# A nanobody against a Nocardia oxidoreductase

How does one small protein grip two kinds of surface at once? This site paired a helix rich in arginine and acidic side chains with strands of threonines, scattered charges and exposed backbone. Burying such groups strips away their water, so a binder has to offer them something in return.

Our target was a deazaflavin-dependent oxidoreductase of the nitroreductase family, from Nocardia: MSDDERRALNRRIIDEFRANEGRVQQFTDYELLLLTTIGAKSGEPRTWPLAFHRAGANLVVFAANGGRGNRPGWYYNLRANPAATVEVGTETYTATAEFASASERQRLWDELVEKFPAVTDFQAKVSWEIPVITLTRAD

Our first template was this nanobody: QVQLQESGGGLVQAGGSLRLSCAASGNIGKINYMGWYRQAPGKEREFVAAINTLDITFYADSVKGRFTISRDNAKNTVYLQMNSLKPEDTAVYYCASEFADYWGQGTQVTVSS

Numbering runs sequentially along each chain, without an antibody scheme. Every structure and outcome was computed by a model, and none was confirmed by experiment.

At the outset, the binder's CDR3 faced Arg11, Ile14 and Arg18 on the target's helix, while its framework and CDR2 lay across the strands. Each mutant was compared with the template, the best design so far.

## CDR1 and CDR3 along the helix

We began with G29I, K30I and F99N, and computed binding went up. Position 30 had been without a steady partner, but Ile30 lay against the target's Asp15 and made a backbone hydrogen bond to Arg18, which Ile29 just grazed. The binder's Phe99 had rested on Arg11 and Ile14. Asn99 instead settled against the target's Thr47 and hydrogen-bonded to its backbone, a natural job for an amide, while its own backbone bonded to Arg7. The binder's Glu98 also gained a salt bridge to Arg11. No single mutation could claim the credit, and all three entered the template.

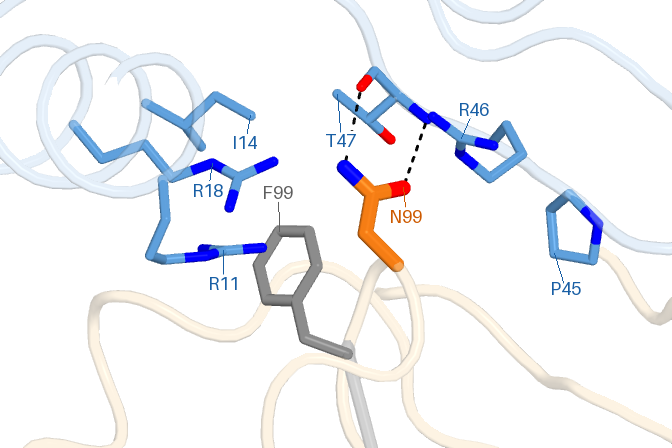
F99N near the target's Arg11, Ile14 and Thr47, with the old side chain gray, the new one orange and target residues blue. These views use one predicted model apiece and draw its polar contacts as dashes; the description keeps to bonds found in a majority of the models.

The mutant with Y33V, E98Y and D101E was predicted to bind far more weakly. The binder's Tyr33 had covered the target's Pro45 and hydrogen-bonded to its backbone, but valine scarcely reached it. Tyr98 found hydrogen bonds along the helix, yet gave up glutamate's salt bridges to Arg11 and Arg18. Glu101 held Arg11 but lost Arg7. Apparently the new contacts did not repay what had been lost.

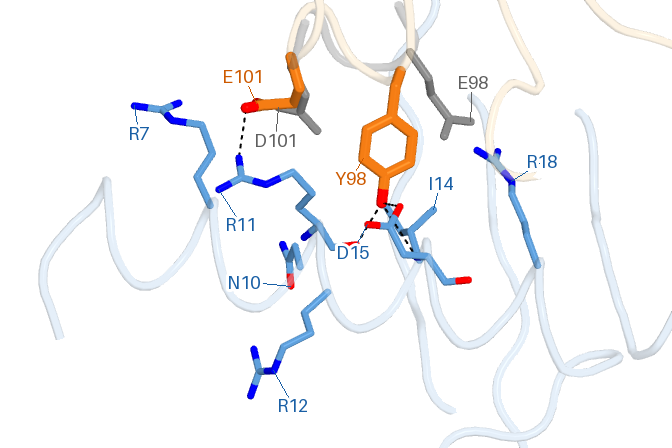
E98Y and D101E beside the target's Arg7, Arg11, Asp15 and Arg18.

With Y33R and Y59V, the modelled interface deteriorated sharply, and the nanobody could not be placed reliably. Its Tyr59 had only brushed the target's Ser42 and Gly43, so suspicion fell on position 33, where a flexible cation replaced the ring over Pro45, close to the target's Arg46.

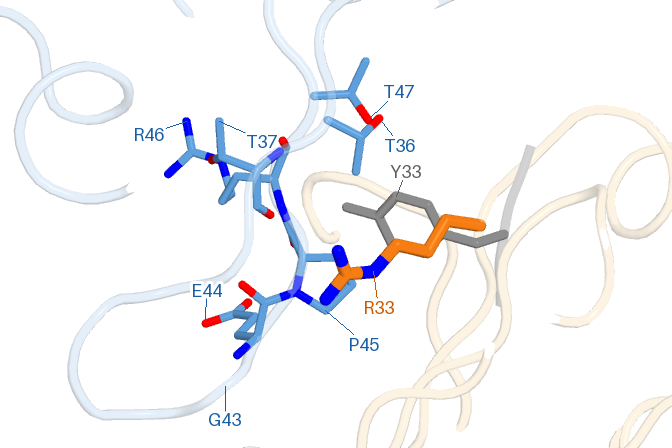
Y33R, laid onto the template's pose, near the target's Thr36, Pro45 and Arg46.

Next came I30T and N99H, and computed binding fell a long way. Thr30 kept isoleucine's contacts. His99 still bonded to the backbone of the target's Thr47, but leaned on Arg46, and the binder's Glu98 lost its bridge to Arg11. The bulkier ring may have shifted CDR3.

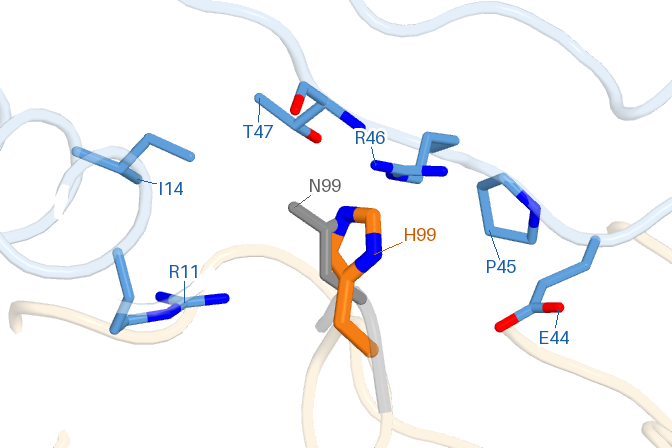
N99H among the target's Pro45, Arg46 and Thr47.

## The strands and the neighbouring arginines

I29K, Y33F and L54P left computed binding about the same, so the template stayed. Lys29 found no lasting partner. Phe33 had no hydroxyl for the backbone bond, but its ring covered the target's Pro45 and Thr36, suggesting that the ring mattered more. Pro54 kept the target's Thr92 and let go of Tyr93. The binder's Ile30 also lost its hold on the helix, and the contacts did not explain why that cost so little.

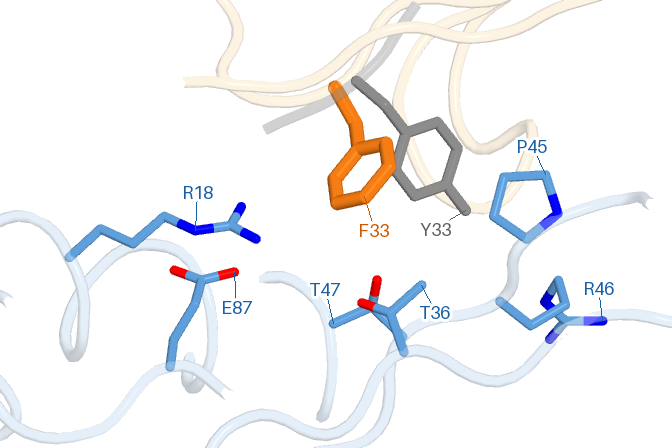
Y33F beside the target's Thr36 and Pro45.

The combination of L54E, Y59G and Y102R was predicted to bind much worse, with no dependable docking arrangement. The binder's Leu54 had lain on the target's Thr92 and Tyr93, a patch where a carboxylate might be costly to bury. Arg102 put a positive charge where tyrosine had skimmed the target's Arg11, and Gly59 may have loosened the binder's own strand.

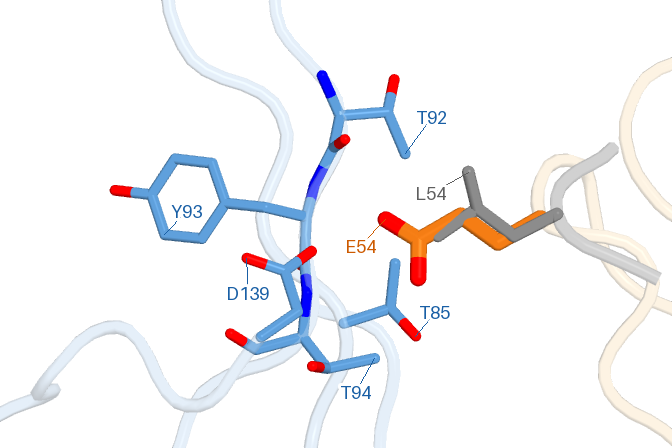
L54E, superimposed on the template's pose, by the target's Thr92, Tyr93 and Thr94.

For I30L, Y33N and E98L, computed binding dropped steeply and the model settled on no trustworthy complex. Leucine at 30 was a modest change of shape. Asn33, however, removed the ring over the target's Pro45, and Leu98 offered no charge to Arg11 and Arg18. Either loss could have been serious.

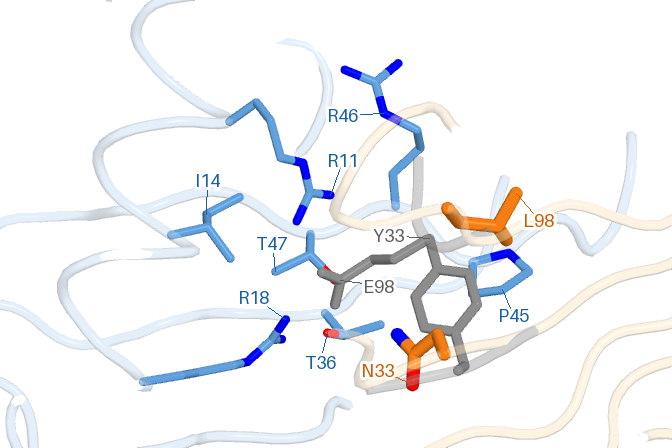
E98L and Y33N, placed on the template's pose, near the target's Arg11, Arg18 and Pro45.

E98H with D101Q was likewise predicted to bind far worse, its position left uncertain. The binder's Glu98 had bridged to the target's Arg11 and Arg18, and its Asp101 to Arg7 and Arg11. Histidine and glutamine can hydrogen-bond but supply no negative charge, so polarity alone seemed insufficient against this helix.

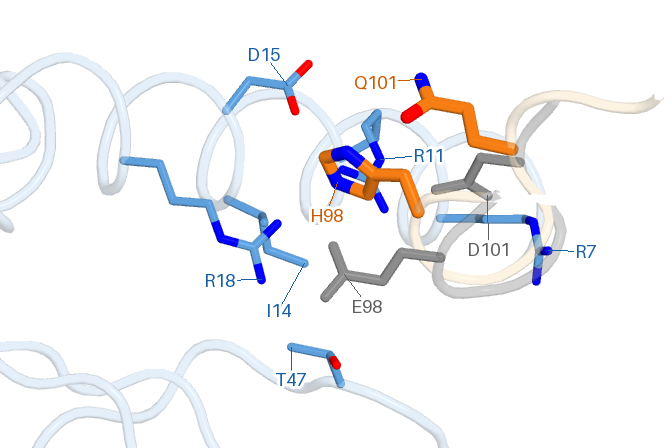
E98H and D101Q, overlaid on the template's pose, facing the target's Arg7, Arg11 and Arg18.

## Around Ile38, Pro45 and the helix rim

When I31F, F58Y and N99Y were combined, the modelled interface deteriorated greatly. Phe31 lost isoleucine's faint touch on the target's Arg18, while Tyr58 sat on Ile38 and Pro45 as phenylalanine had. Tyr99 kept the bond to Thr47's backbone but lay against Arg11 and Ile14, and the binder's Ile30 came off the helix. As with histidine, retaining that bond did not rescue the mutant.

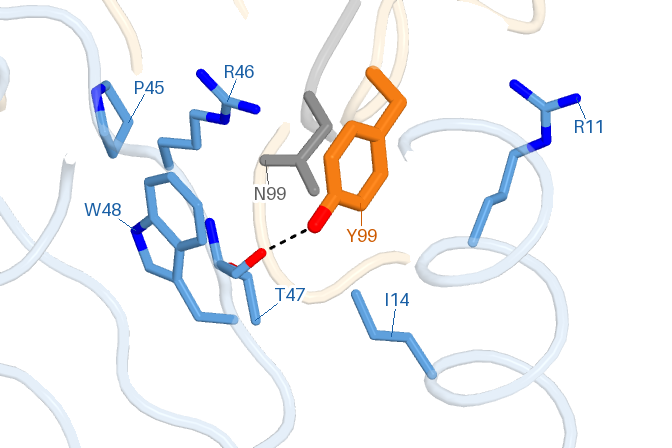
N99Y between the target's Arg11, Ile14 and Thr47.

I30Y and Y102P sent computed binding far down. Tyr30 merely skimmed the target's Asp15, Arg18 and Ala19, where isoleucine had fitted closely. Pro102 touched nothing consistently, and the binder's Glu98 lost its bonds to Arg11. Proline restricts the backbone, so it may have reshaped CDR3.

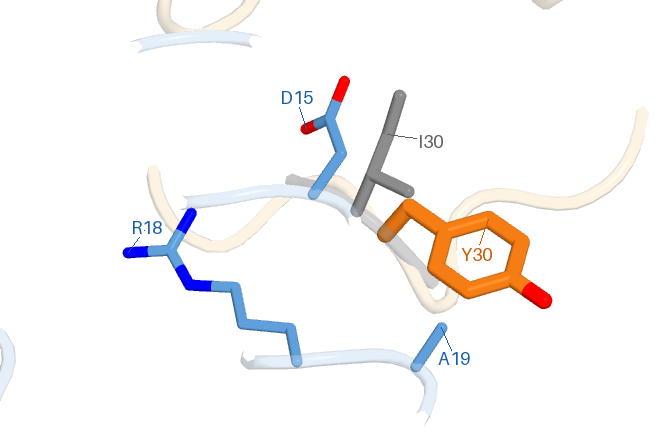
I30Y next to the target's Asp15, Arg18 and Ala19.

The mutant carrying I31A, F58R and D101T was predicted to bind much more weakly, and no reliable placement emerged. The binder's Ile31 had contributed little direct contact. Arg58 brought a charge to the target's nonpolar Ile38 and Pro45, while Thr101 removed the acid that had paired with Arg7 and Arg11. Both were plausible causes.

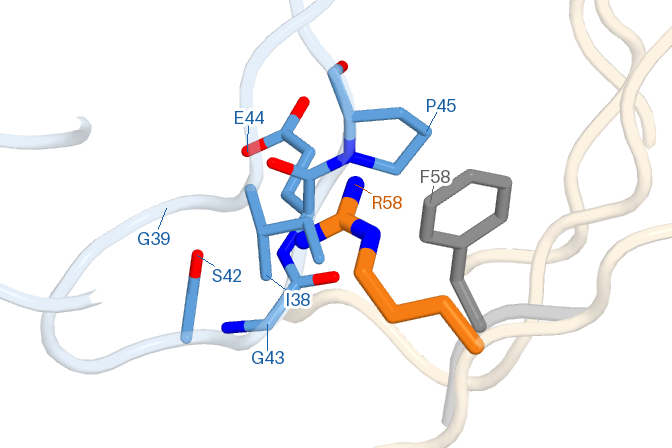
F58R, set onto the template's pose, near the target's Ile38 and Pro45.

With F58Q and A100R, the modelled interface improved. Gln58 still rested on the target's Ile38 and Pro45, so that contact needed no aromatic ring. The binder's Ala100 had hardly reached Arg7, whereas Arg100 formed a salt bridge with the target's Glu44. That pairing was the likeliest source of the gain, though it was never tested alone. Elsewhere, the binder's Ile29 met Ala19 and Ile56 met Thr94, Tyr33 traded its backbone hydrogen bond for contact with Thr36, and Glu98 released Arg11. Both mutations were carried into the template.

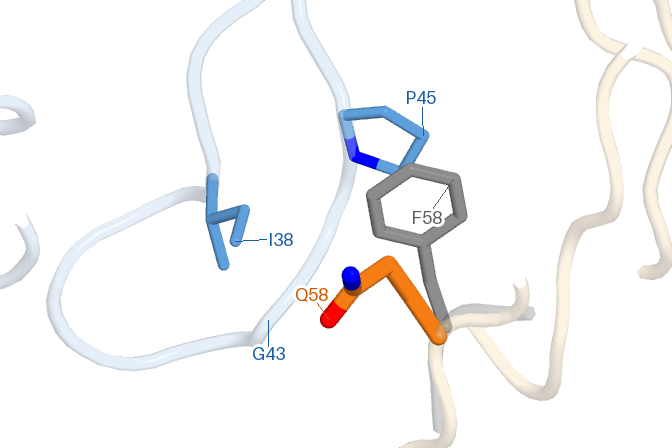
F58Q against the target's Ile38, Gly43 and Pro45.

## CDR2 and CDR3 across the strands

A50E, E98T and Y102P were together predicted to bind far worse, and the complex became poorly defined. The binder's small Ala50 had fitted against the target's Pro45, where glutamate would add bulk and charge near Glu44. Thr98 could not replace the salt bridge to Arg18. Proline also removed the binder's Tyr102, which in this template lay on Arg11 and hydrogen-bonded to Asp15.

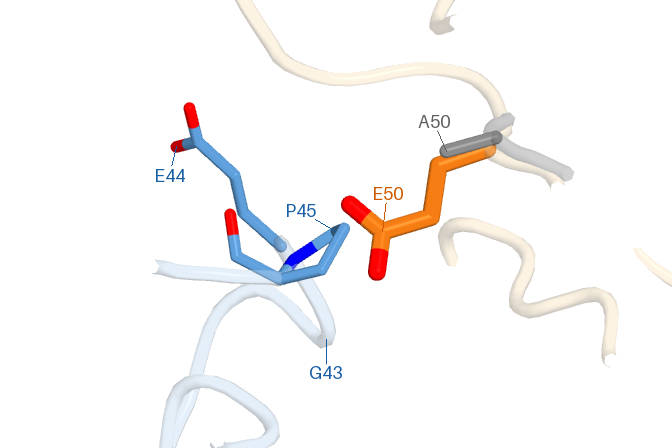
A50E, laid onto the template's pose, beside the target's Gly43, Glu44 and Pro45.

After L54G and R100L, computed binding went down. Gly54 had no side chain for the target's Thr92 and Tyr93, and Leu100 could not pair with Glu44. Neither found another steady partner, and a new hydrogen bond from the binder's Tyr33 to Thr85 did not compensate.

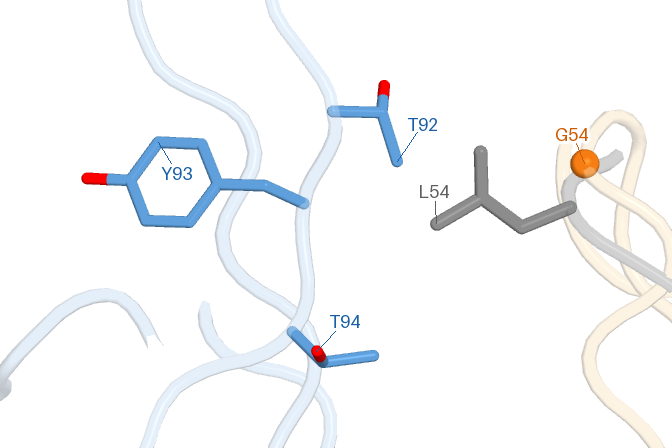
L54G by the target's Thr92, Tyr93 and Thr94.

At the same positions, L54A and R100P made the modelled interface deteriorate severely, leaving no credible pose. Again the leucine over the target's Thr92 and Tyr93 was trimmed, and the partner for Glu44 removed. Since even glycine at 54 had accompanied a smaller decline, the extra damage probably came from proline constraining CDR3.

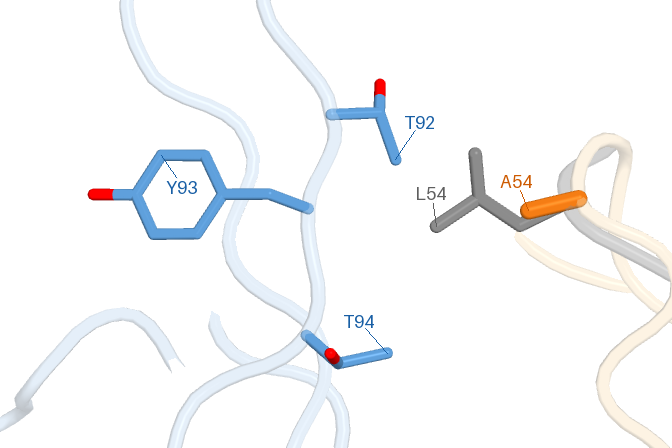
L54A, superimposed on the template's pose, near the target's Thr92 and Tyr93.

The mutant with I29V, N32R and N99L was predicted to bind far more weakly. Val29 lost touch with the target's Ala19. Arg32 turned asparagine's hydrogen bond with the target's Glu87 into a salt bridge, but also crowded the like-charged Arg18. Leu99 abandoned Thr47 for Arg11 and Ile14, and the binder's Tyr102 lost its helix contacts. Like phenylalanine and tyrosine before it, leucine seemed a poorer fit at 99 than the small amide.

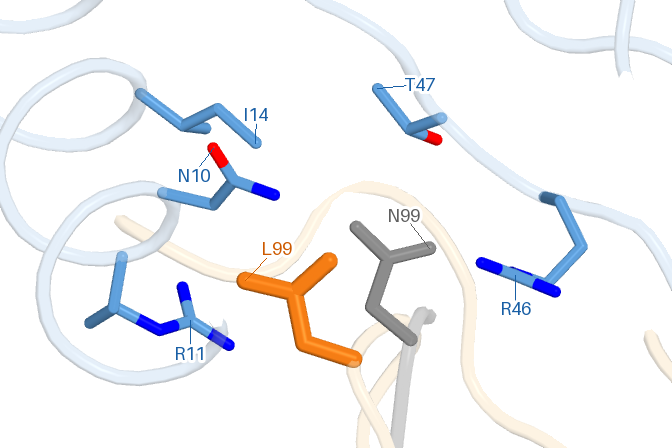
N99L among the target's Arg11, Ile14 and Thr47.

I30G and L54D lowered computed binding. Gly30 made backbone hydrogen bonds to the target's Arg11 and Arg18 but no longer covered Asp15. Asp54 barely reached Thr92, and the neighbouring Ile56 of the binder came off Thr94. New polar contacts from CDR3 apparently failed to offset the lost packing.

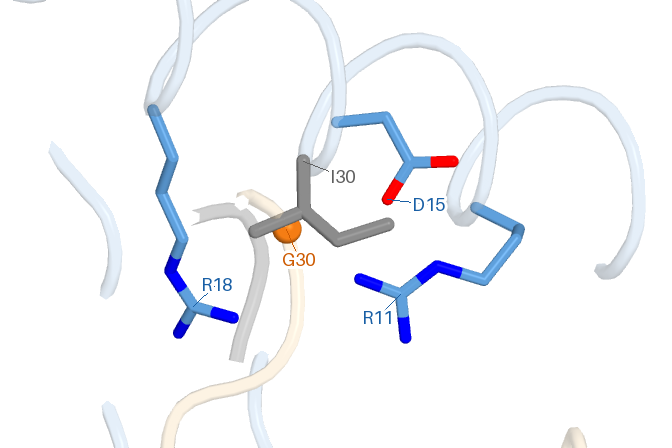
I30G alongside the target's Arg11, Asp15 and Arg18.

## The whole interface

The best design overall carried G29I, K30I, F58Q, F99N and A100R. It was predicted to bind far better than the starting nanobody, with a confidently modelled interface.

Its sequence was: QVQLQESGGGLVQAGGSLRLSCAASGNIIIINYMGWYRQAPGKEREFVAAINTLDITQYADSVKGRFTISRDNAKNTVYLQMNSLKPEDTAVYYCASENRDYWGQGTQVTVSS

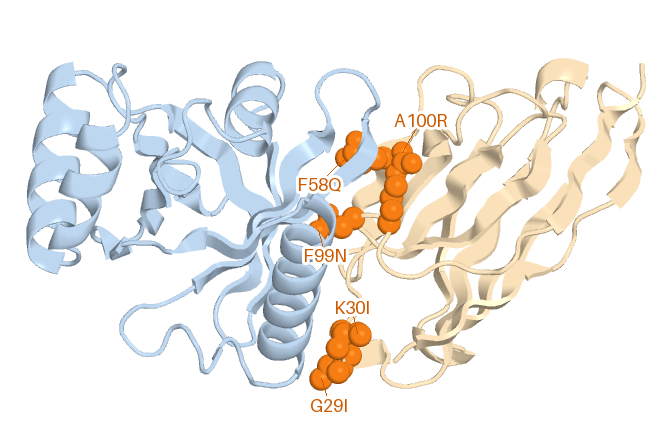
The final complex, with the target pale blue, the binder pale orange and side chains that differ from the start as orange spheres.

So what did this target want? Because mutations came in groups, the answers are inferences. On the helix, the predictions favored an acid at binder position 98 for Arg18, with Asp101 and Tyr102 against Arg11 and isoleucine at 30 over Asp15. At the strands, they favored small polar side chains, Asn99 for the backbone of Thr47 and Asn32 for Glu87, and a long cation at 100 for Glu44.

Around the target's Pro45, the preferred binder had an aromatic ring at 33, a small residue at 50 and an uncharged one such as glutamine at 58. Its framework residues Tyr37 and Phe47, never varied, held the stretch from Gly43 to Pro45. Nonpolar side chains at 54 and 56 covered Thr92 to Thr94.

The predictions argued against neutralizing the CDR3 acids, enlarging position 99, putting proline at 100 or 102, shrinking or charging 54, and placing charges against Pro45.